# Mutational analysis of an antibody Fv designed against an HNH endonuclease

Target, HNH endonuclease: MSANAPQGGHVARSAAMLCQDPAFRLYLDRRRRHKLQLDESQLPDGTHSEQDARDWLCAACNIRSRAELDHDYEAERTFRQVRNRFNRWRAKQRGQA

Starting Fv: VH: QVQLQQWGAGLLKPSETLSLTCAVYGGSVRSGVWSWIRQPPGKGLEWIGEILFAGITKYNPSLKSRVTMSVDTSKNQFSLKVSSVTAADTAVYFCARRSLYTNEIGVWGKGTTVTVSS VL: QSVLTQPPSASGTPGQRVSISCSGSSSNIGAGNVWWYQQLPGTAPKLLIFNNNRRPSGVPDRFSGSKSGTSASLAISGLRSEDEADYYCAAWDSSSGTNVFGTGTKVTVL

In silico complex, binder last:
């Protein structure tokens, strides 16, 4: 925890829960495989820890900590877009189109 | 907390192959990008290269022809080899972990001193 | 290999403020974050500042970082004898796709 960092609230807690979610970390595994143009034997599932998910999310939202999500409107908007894309992906994994 | 422990032969003759190993504790070699960085006596840090556990590598162009890195997932370790060493390869060699997404190098091994005799 | 330029040395007496510059380019410092490492004699580098100006847990607030354009700066206020070490800046260089390190600065406490 950094001194002088803004205190997190509801959105930061939602982001923390997302980073802990095994389904989200699986989503990131498969995104990385696709981006690197690798197959499952080269880059299998299970390569993202909670910390890797946090790092990914902070990079995607252009923030240094998830606590900023409650205080940066554009970062929060991006976070909601990420969560929406993940939820659509998860629905497709359960067989919905 | 990821911790790194490294080892290897410290005294080499010219033309031999340097071989160092780094073990990962408190985390998985599958998570992160694994780097080697060296520091000649009295000089600064020189990035040697990095490897993802799947075998994807990137090497410093000045060393690329002599450097090979590998990962052993069963032992949770990664390794460095530098062939055809000379006195210019005398340095302390560090293993380190880089975050794939933030690019931060946040964890370092304690270093292994390698001396190439003249 | 790209390198970030630092002064080779800096010095101060206990209690003084010492600043270390780090000069890079648009492809590294100008494009992203800067890290600072402290290397005590005979030890591995230790992360001192991340993301330009953030301190990890356990790093005293007398260490501070800043970034402007293609340059960065580390400041040590209230200098103590234990701060005598080598200091390196680092950044990701987008043109080479690697981390690049500064040339290093030896801080001496007089």
């Amino acid at each position: 925890m950094s001194a002088n960092a803004p205190q997190g609230g509801h959105v930061a807690r939602s982001a923390a829960m997302l980073c802990q979610d095994p389904a989200f970390r699986l989503y990131l595994d498969r995104r990385r495989r696709h981006k690197l143009q690798l197959d499952e034997s080269q880059l299998p599932d299970g390569t993202h820890s909670e910390q890797d998910a946090r790092d990914w999310l902070c990079a995607a939202c252009n923030i240094r900590s998830r606590a900023e999500l409650d205080h940066d409107y554009e970062a929060e908007r991006t976070f909601r877009q990420v969560r929406n894309r993940f939820n659509r992906w998860r629905a497709k994994q359960r067989g919905q189109a | 907390q990821v911790q790194l422990q490294q080892w290897g032969a410290g005294l080499l003759k010219p033309s031999e192959t340097l071989s160092l190993t780094c073990a990962v504790y408190g985390g998985s070699v599958r998570s992160g990008v694994w780097s080697w960085i060296r520091q000649p006596p009295g000089k600064g840090l020189e990035w040697i290269g990095e490897i993802l556990f799947a075998g994807i590598t990137k090497y410093n162009p000045s060393l690329k022809s002599r450097v090979t890195m590998s990962v052993d997932t069963s032992k949770n370790q990664f390794s460095l080899k530098v062939s055809s060493v000379t006195a210019a390869d005398t340095a302390v060699y560090f293993c380190a972990r880089r975050s794939l997404y933030t690019n931060e190098i946040g964890v370092w091994g304690k270093g292994t001193t390698v001396t190439v005799s003249s | 290999q790209s390198v970030l330029t630092q002064p080779p040395s800096a010095s101060g007496t206990p209690g003084q403020r010492v600043s270390i510059s780090c000069s890079g380019s648009s492809s590294n410092i100008g494009a992203g974050n800067v890290w600072w490492y402290q290397q005590l004699p005979g030890t591995a580098p230790k992360l001192l500042i991340f993301n330009n100006n953030r301190r990890p847990s356990g790093v005293p607030d007398r260490f501070s970082g800043s970034k402007s354009g293609t340059s960065a700066s580390l400041a040590i206020s209230g200098l103590r004898s234990e701060d005598e070490a080598d200091y390196y800046c680092a950044a990701w260089d987008s043109s080479s796709g690697t981390n690049v390190f500064g040339t290093g600065t030896k801080v001496t406490v007089l």

The site on the target combines helical residues (R32, L36, D52, D55 and W56) with loop residues (L38, Q42 through S49, and R64). Numbering is sequential along each chain and follows no antibody scheme. All structures are predicted, and every change in binding reflects a computational assessment of those structures, with nothing measured.

In the starting design, heavy-chain CDR-H3 lies against the helical residues. Its R97 forms a salt bridge with target D52, S99 hydrogen-bonds to target D55, and L100 rests on target R32. Heavy-chain Y101 hydrogen-bonds to target H48 and lies against H48, D55 and W56. Heavy-chain S31 hydrogen-bonds to target D52, while heavy-chain F53, A54 and I56 cover the target loop between L38 and T47. Light-chain R54 contacts target R64.

## Heavy-chain S31Y and A54K

The candidate combining heavy-chain S31Y in CDR-H1 with A54K in CDR-H2 underperforms the starting design in silico. The serine hydrogen-bonds to target D52 and the alanine sits against target Q42, but the mutant cannot be placed reliably on the target. Both replacements are much larger, so crowding is plausible, although neither can be singled out.

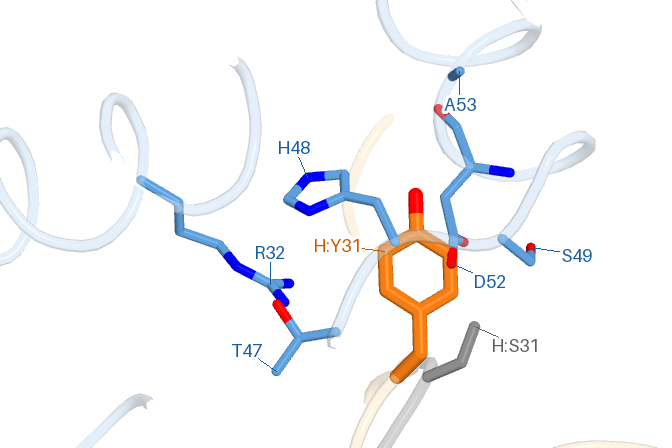
Heavy-chain S31Y is overlaid on the parent pose near target T47, S49 and D52, with the old side chain in gray, the new one in orange and target residues in blue. Here and below, any dashes link polar atoms that lie close in one sampled model; some don't hold up in repeat predictions, and the text doesn't count them.

## Heavy-chain L52E

With heavy-chain L52E in CDR-H2, the modelled interface improves greatly. The leucine only grazes target L36, whereas the glutamate forms a salt bridge with target R32. The gain belongs to this single mutation and probably comes from replacing an underused hydrophobic group with a complementary charge. This candidate becomes the parent sequence.

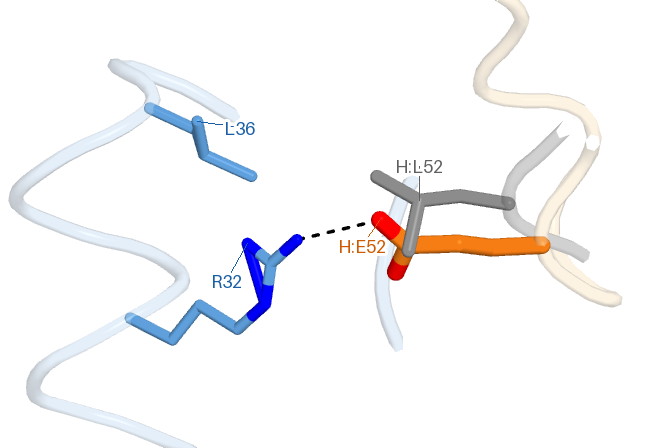
Heavy-chain L52E is shown with target R32 and L36.

## Heavy-chain Y101F

Heavy-chain Y101F in CDR-H3 causes the modelled interface to deteriorate sharply. In the parent sequence, the tyrosine hydrogen-bonds to target H48 and nestles against H48, D55 and W56. Phenylalanine lacks only the hydroxyl, yet no dependable complex is predicted. This suggests that the ring needs a polar anchor to hold it in place.

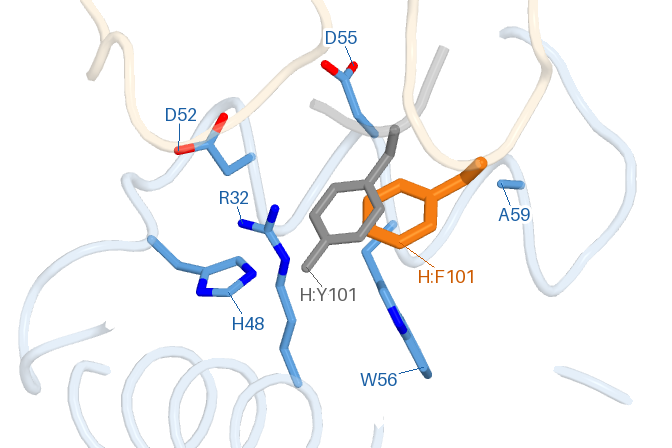
Heavy-chain Y101F is shown among target H48, D55 and W56.

## Heavy-chain F53Y, I56L and Y101D

A candidate bearing heavy-chain F53Y, I56L and Y101D underperforms by a wide margin in silico. In the parent sequence, F53 lies on target P44 and T47, and I56 lightly brushes target L36 and L38. The mutant's placement is too uncertain to assign contacts. Y101D is a likely contributor, since it removes the ring and introduces negative charge near target D52 and D55, but its effect is not isolated.

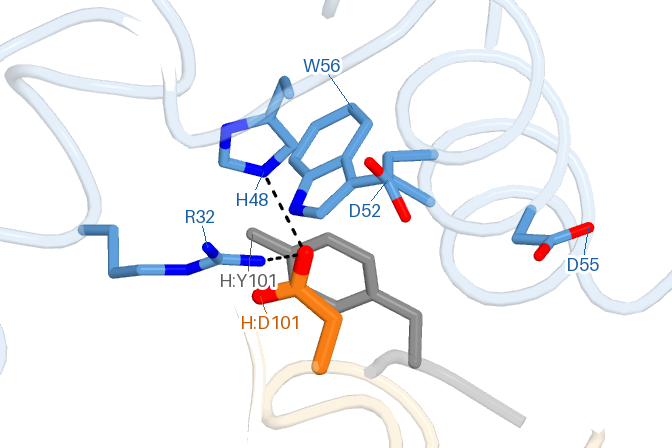
Heavy-chain Y101D appears with target H48, D52, D55 and W56.

## Heavy-chain Y101I and light-chain N53E

The modelled interface deteriorates severely when heavy-chain Y101I accompanies light-chain N53E in CDR-L2. Isoleucine cannot reproduce the tyrosine's hydrogen bond to target H48. The light-chain asparagine makes only marginal contact with target R64, and a glutamate could in principle pair with that arginine. No reliable arrangement emerges to show whether it does.

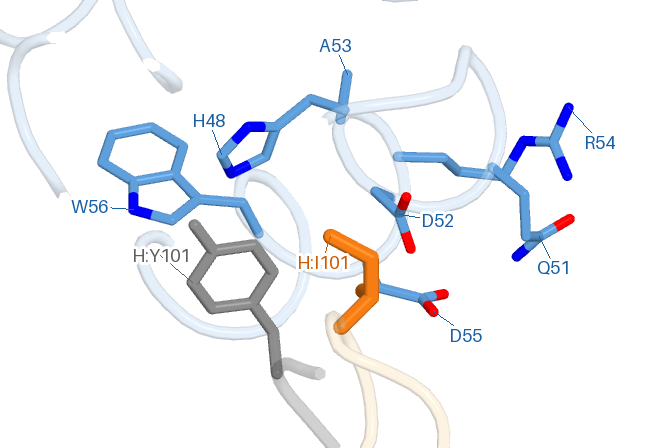
Heavy-chain Y101I is superimposed on the parent pose beside target H48, D55 and W56.

## Heavy-chain S99G, Y101N and T102A

Together, heavy-chain S99G, Y101N and T102A underperform the parent sequence in silico. N101 keeps the hydrogen bond to target H48 and the contacts with D55 and W56, and adds a bond to the target D52 backbone. However, G99 loses the hydrogen bond to target D55, and A102 scarcely reaches that residue.

The heavy-chain L100 backbone gains a bond to target D52, but heavy-chain R97 loses its salt bridge there, and heavy-chain S31 loses its bonds to target S49 and D52. These scattered losses appear to outweigh the gains.

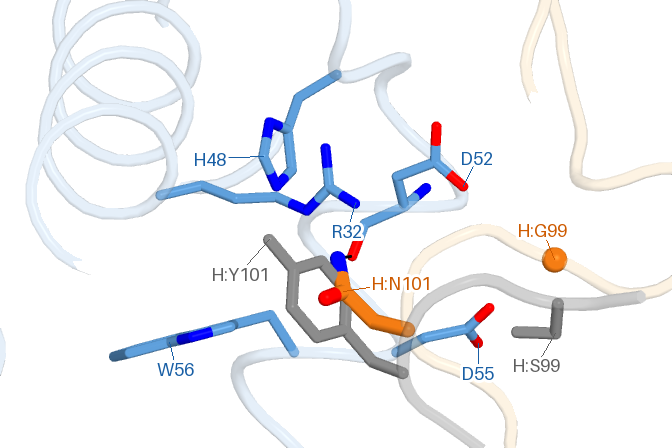
Heavy-chain Y101N and S99G are shown with target H48, D52, D55 and W56.

## Heavy-chain A54G and light-chain N53D

Pairing heavy-chain A54G with light-chain N53D improves the modelled interface. The aspartate turns a glancing contact with target R64 into a salt bridge. The glycine gives up the alanine's packing against target L43 and only skims S41, Q42 and P44. Heavy-chain Y101 gains contact with target D52, while hydrogen bonds from heavy-chain S31 to target S49 and from heavy-chain S99 to target D55 disappear.

The new charge pair is the likeliest source of the gain, although neither mutation is tested alone. Both are carried into the parent sequence.

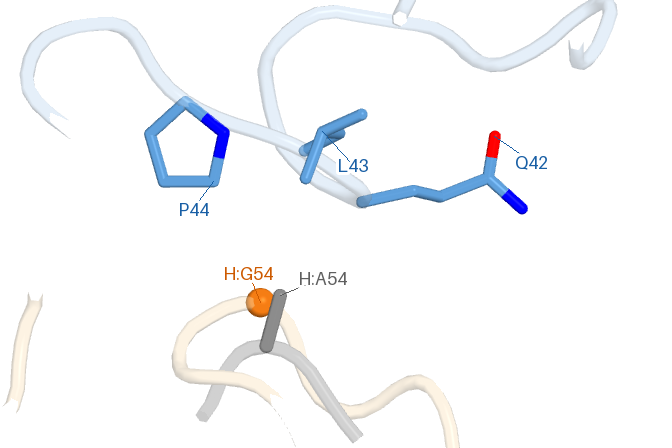
Heavy-chain A54G is shown beside target Q42, L43 and P44.

## Heavy-chain L100N, Y101K and T102N

The candidate with heavy-chain L100N, Y101K and T102N strongly underperforms in silico. In the parent sequence, these three CDR-H3 residues together cover target R32, H48, D52, D55 and W56. Their replacements yield no trustworthy binding geometry. The loss of the leucine and aromatic surfaces may be responsible, even though lysine might seem suited to the nearby aspartates.

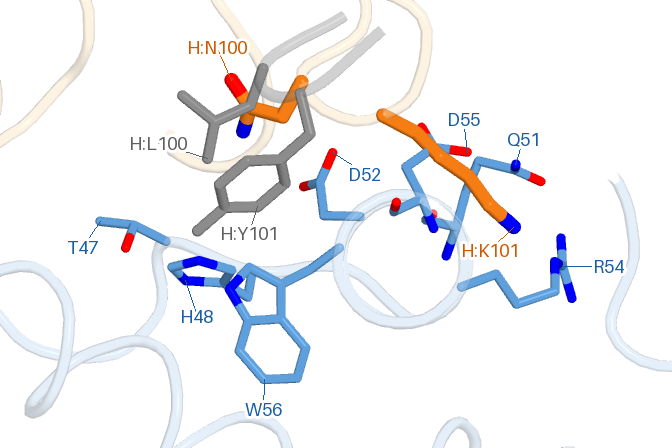
Heavy-chain Y101K and L100N are laid onto the parent pose near target H48, D52, D55 and W56.

## Heavy-chain E52Q and L100R

Heavy-chain E52Q and L100R produce a large deterioration in the modelled interface. The neutral glutamine loses the salt bridge to target R32 and holds no stable contact. R100 pairs with target D52 but also brings positive charge close to target R32. The Fv shifts, and heavy-chain S31 loses its bond to target D52. Exchanging attraction for repulsion at R32 probably costs more than the new contacts return.

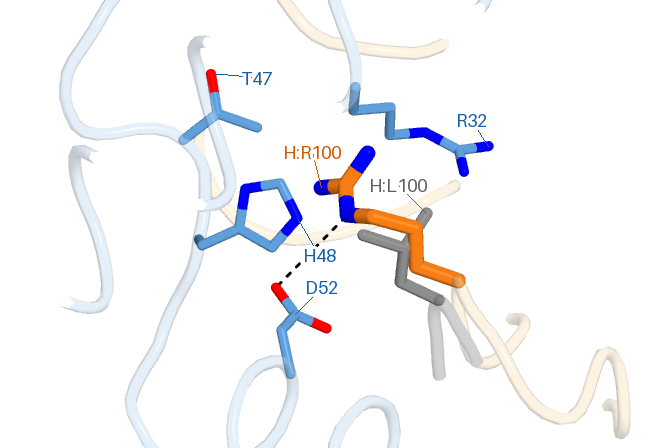
Heavy-chain L100R is shown with target R32, T47, H48 and D52.

## Heavy-chain E52L and T57P with light-chain D53N

This candidate carries heavy-chain E52L and T57P with light-chain D53N, and it underperforms heavily in silico. The two reversions remove the salt bridges to target R32 and R64. Heavy-chain position 57 makes no persistent contact as either residue, though proline could alter the loop's shape. The Fv moves, and heavy-chain I56, L100 and Y101 each lose some packing, consistent with the charge pairs helping to orient it.

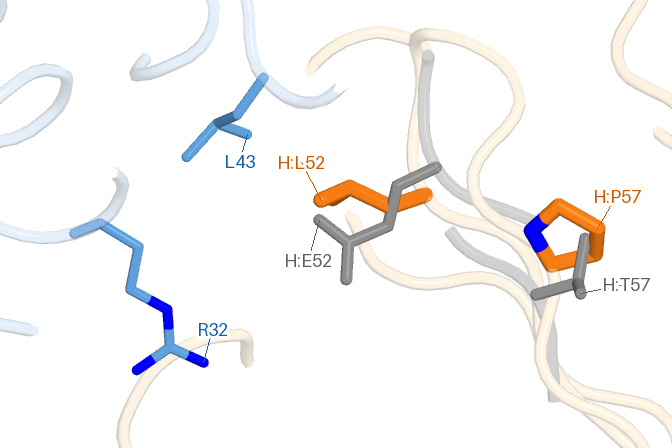
Heavy-chain E52L and T57P appear with target R32 and L43.

## Heavy-chain E52D and light-chain D53G

After heavy-chain E52D and light-chain D53G, the modelled interface deteriorates markedly. The shorter acid still pairs with target R32, but the glycine abandons target R64. The Fv repositions, restoring the bond from heavy-chain S99 to target D55 while losing packing contacts with target L38, H48 and D52. The missing light-chain salt bridge, the aspartate's shorter reach, or both could account for the result.

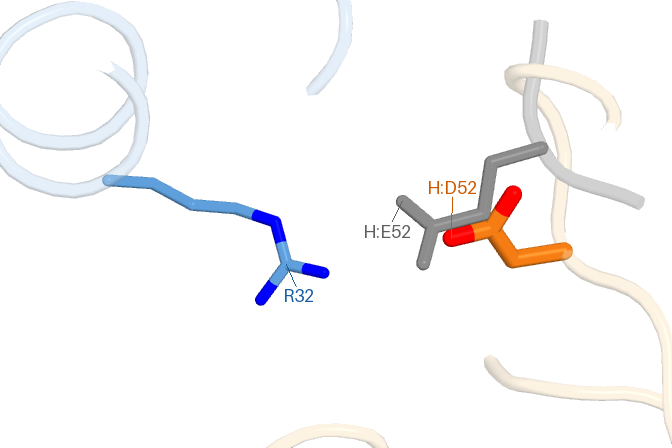
Heavy-chain E52D is shown with target R32.

## Heavy-chain S31A and E52I with light-chain S94F

Combining heavy-chain S31A and E52I with light-chain S94F gives a candidate that greatly underperforms in silico. A31 touches target S49 but loses the serine's hydrogen bond to target D52. I52 trades the salt bridge to target R32 for a faint contact with target L43. Light-chain position 94, in CDR-L3, has no consistent target contact before or after, so the lost heavy-chain polar interactions are the more plausible cause.

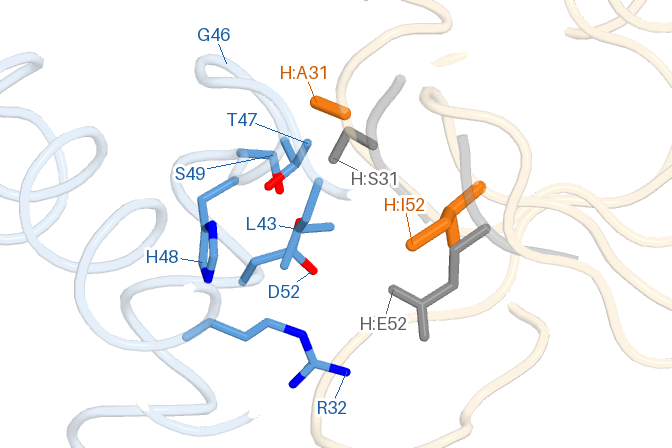
Heavy-chain S31A and E52I are shown with target R32, L43, S49 and D52.

## Heavy-chain S99T, L100Y and Y101W

The modelled interface deteriorates steeply with heavy-chain S99T, L100Y and Y101W. T99 rests against target D55, and Y100 spreads over target R32, T47, H48 and D52 while bonding to the T47 backbone. W101 retains a hydrogen bond to target H48 and touches R32 and W56, but no longer lies against D52 or D55. Heavy-chain T102 also leaves target D55, while the light chain gains contacts with target N62 and R64. These extensive contacts do not readily explain so large a decline.

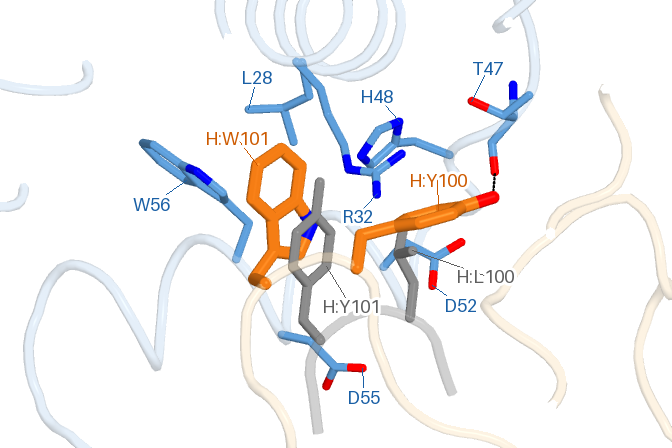
Heavy-chain Y101W and L100Y appear among target R32, T47, H48, D52, D55 and W56.

## Heavy-chain R30I and F53M with light-chain R54Q

The candidate with heavy-chain R30I and F53M and light-chain R54Q outperforms the parent sequence in silico. In CDR-H1, I30 settles on target G46, where the arginine only skirts the loop. M53 contacts target L43 and P44 in place of the phenylalanine's P44 and T47, and heavy-chain S31 now touches target T47 and bonds to its backbone. Light-chain Q54 preserves contact with target R64 without placing two positive charges together.

A closer fit to the loop and reduced repulsion may both contribute, even though heavy-chain I56 leaves target L38 and heavy-chain E104 approaches the similarly charged target D55. All three mutations pass into the parent sequence.

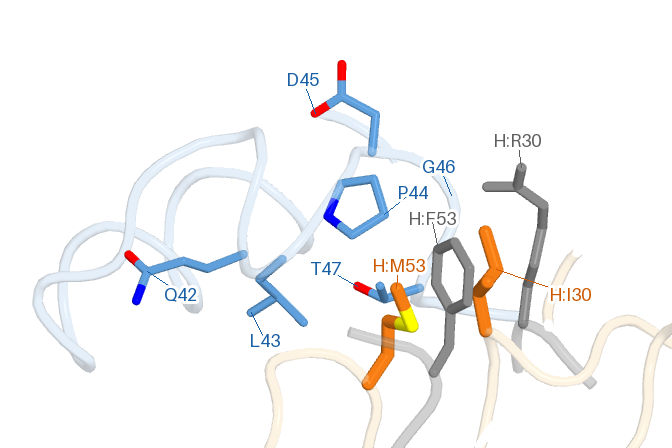
Heavy-chain F53M and R30I are shown along target residues Q42 through T47.

## Heavy-chain T102R

Heavy-chain T102R leaves the modelled interface essentially unchanged. The arginine keeps the threonine's contact with target D55 and adds a salt bridge, and heavy-chain E104 no longer sits close to that aspartate. Heavy-chain I30 and L100, however, lose their respective contacts with target G46 and R32. The gains and losses seem to cancel, and the parent sequence retains threonine.

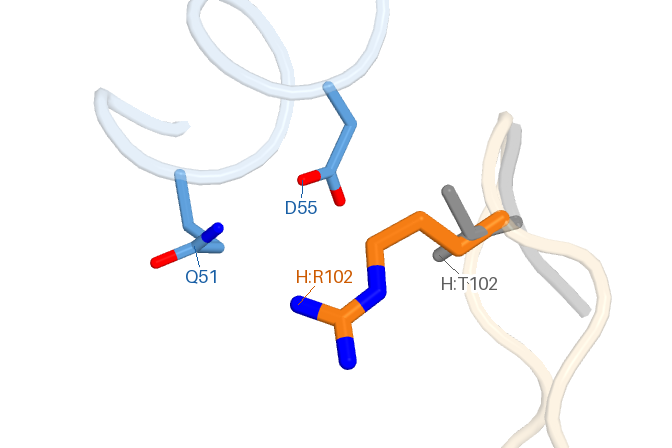
Heavy-chain T102R is shown beside target Q51 and D55.

## Heavy-chain E52R and L100I

With heavy-chain E52R and L100I, the candidate underperforms drastically in silico. In the parent sequence, E52 pairs with target R32 and L100 lies against target R32 and H48. The mutant has no well-defined placement. Charge reversal opposite R32 is the most likely cause, although the branching of isoleucine could also disturb CDR-H3 packing.

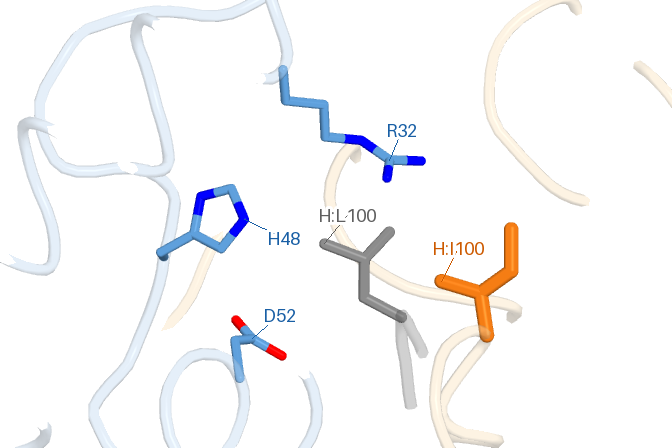
Heavy-chain L100I is shown with target R32, H48 and D52.

## Final design and target preferences

The best design carries heavy-chain R30I, L52E, F53M and A54G with light-chain N53D and R54Q. It far outperforms the starting Fv in silico, and its interface is predicted with moderate confidence.

Final Fv: VH: QVQLQQWGAGLLKPSETLSLTCAVYGGSVISGVWSWIRQPPGKGLEWIGEIEMGGITKYNPSLKSRVTMSVDTSKNQFSLKVSSVTAADTAVYFCARRSLYTNEIGVWGKGTTVTVSS VL: QSVLTQPPSASGTPGQRVSISCSGSSSNIGAGNVWWYQQLPGTAPKLLIFNNDQRPSGVPDRFSGSKSGTSASLAISGLRSEDEADYYCAAWDSSSGTNVFGTGTKVTVL

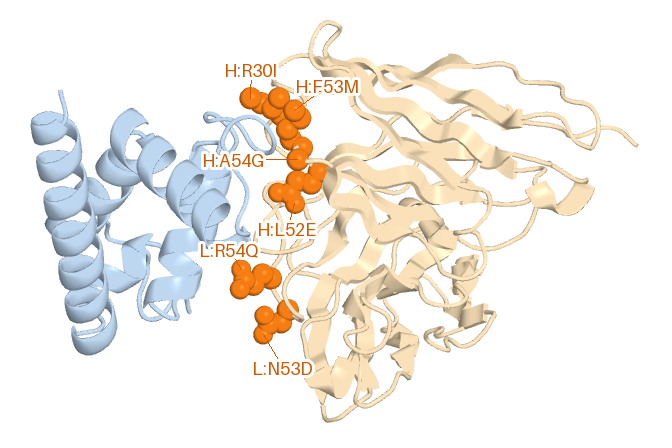
The whole final complex is shown with the target in pale blue, the Fv in pale orange and the side chains that differ from the start as orange spheres.

The predictions favor acidic partners for the site's two arginines. Glutamate at heavy-chain position 52, opposite target R32, has the strongest support. Near target R64, they favor aspartate at light-chain position 53 and neutral glutamine at position 54, although each arrives alongside other mutations.

At the helical part of the site, the preferred arrangement keeps heavy-chain R97 paired with target D52, L100 against target R32 and H48, and T102 against target D55, where arginine is also tolerated. Heavy-chain position 101 appears to need both packing and a hydrogen bond to target H48, and no candidate that replaces its tyrosine matches the parent sequence.

Along the target loop, the favored combination is hydrophobic heavy-chain I30 and M53 with small S31 and G54, which in the final model hydrogen-bond to the backbones of target T47 and Q42, respectively. The predictions disfavor positive charge near target R32, removal of the acidic partners or the tyrosine hydroxyl, and broad replacement of heavy-chain residues 99 to 102, even when the replacements add contacts.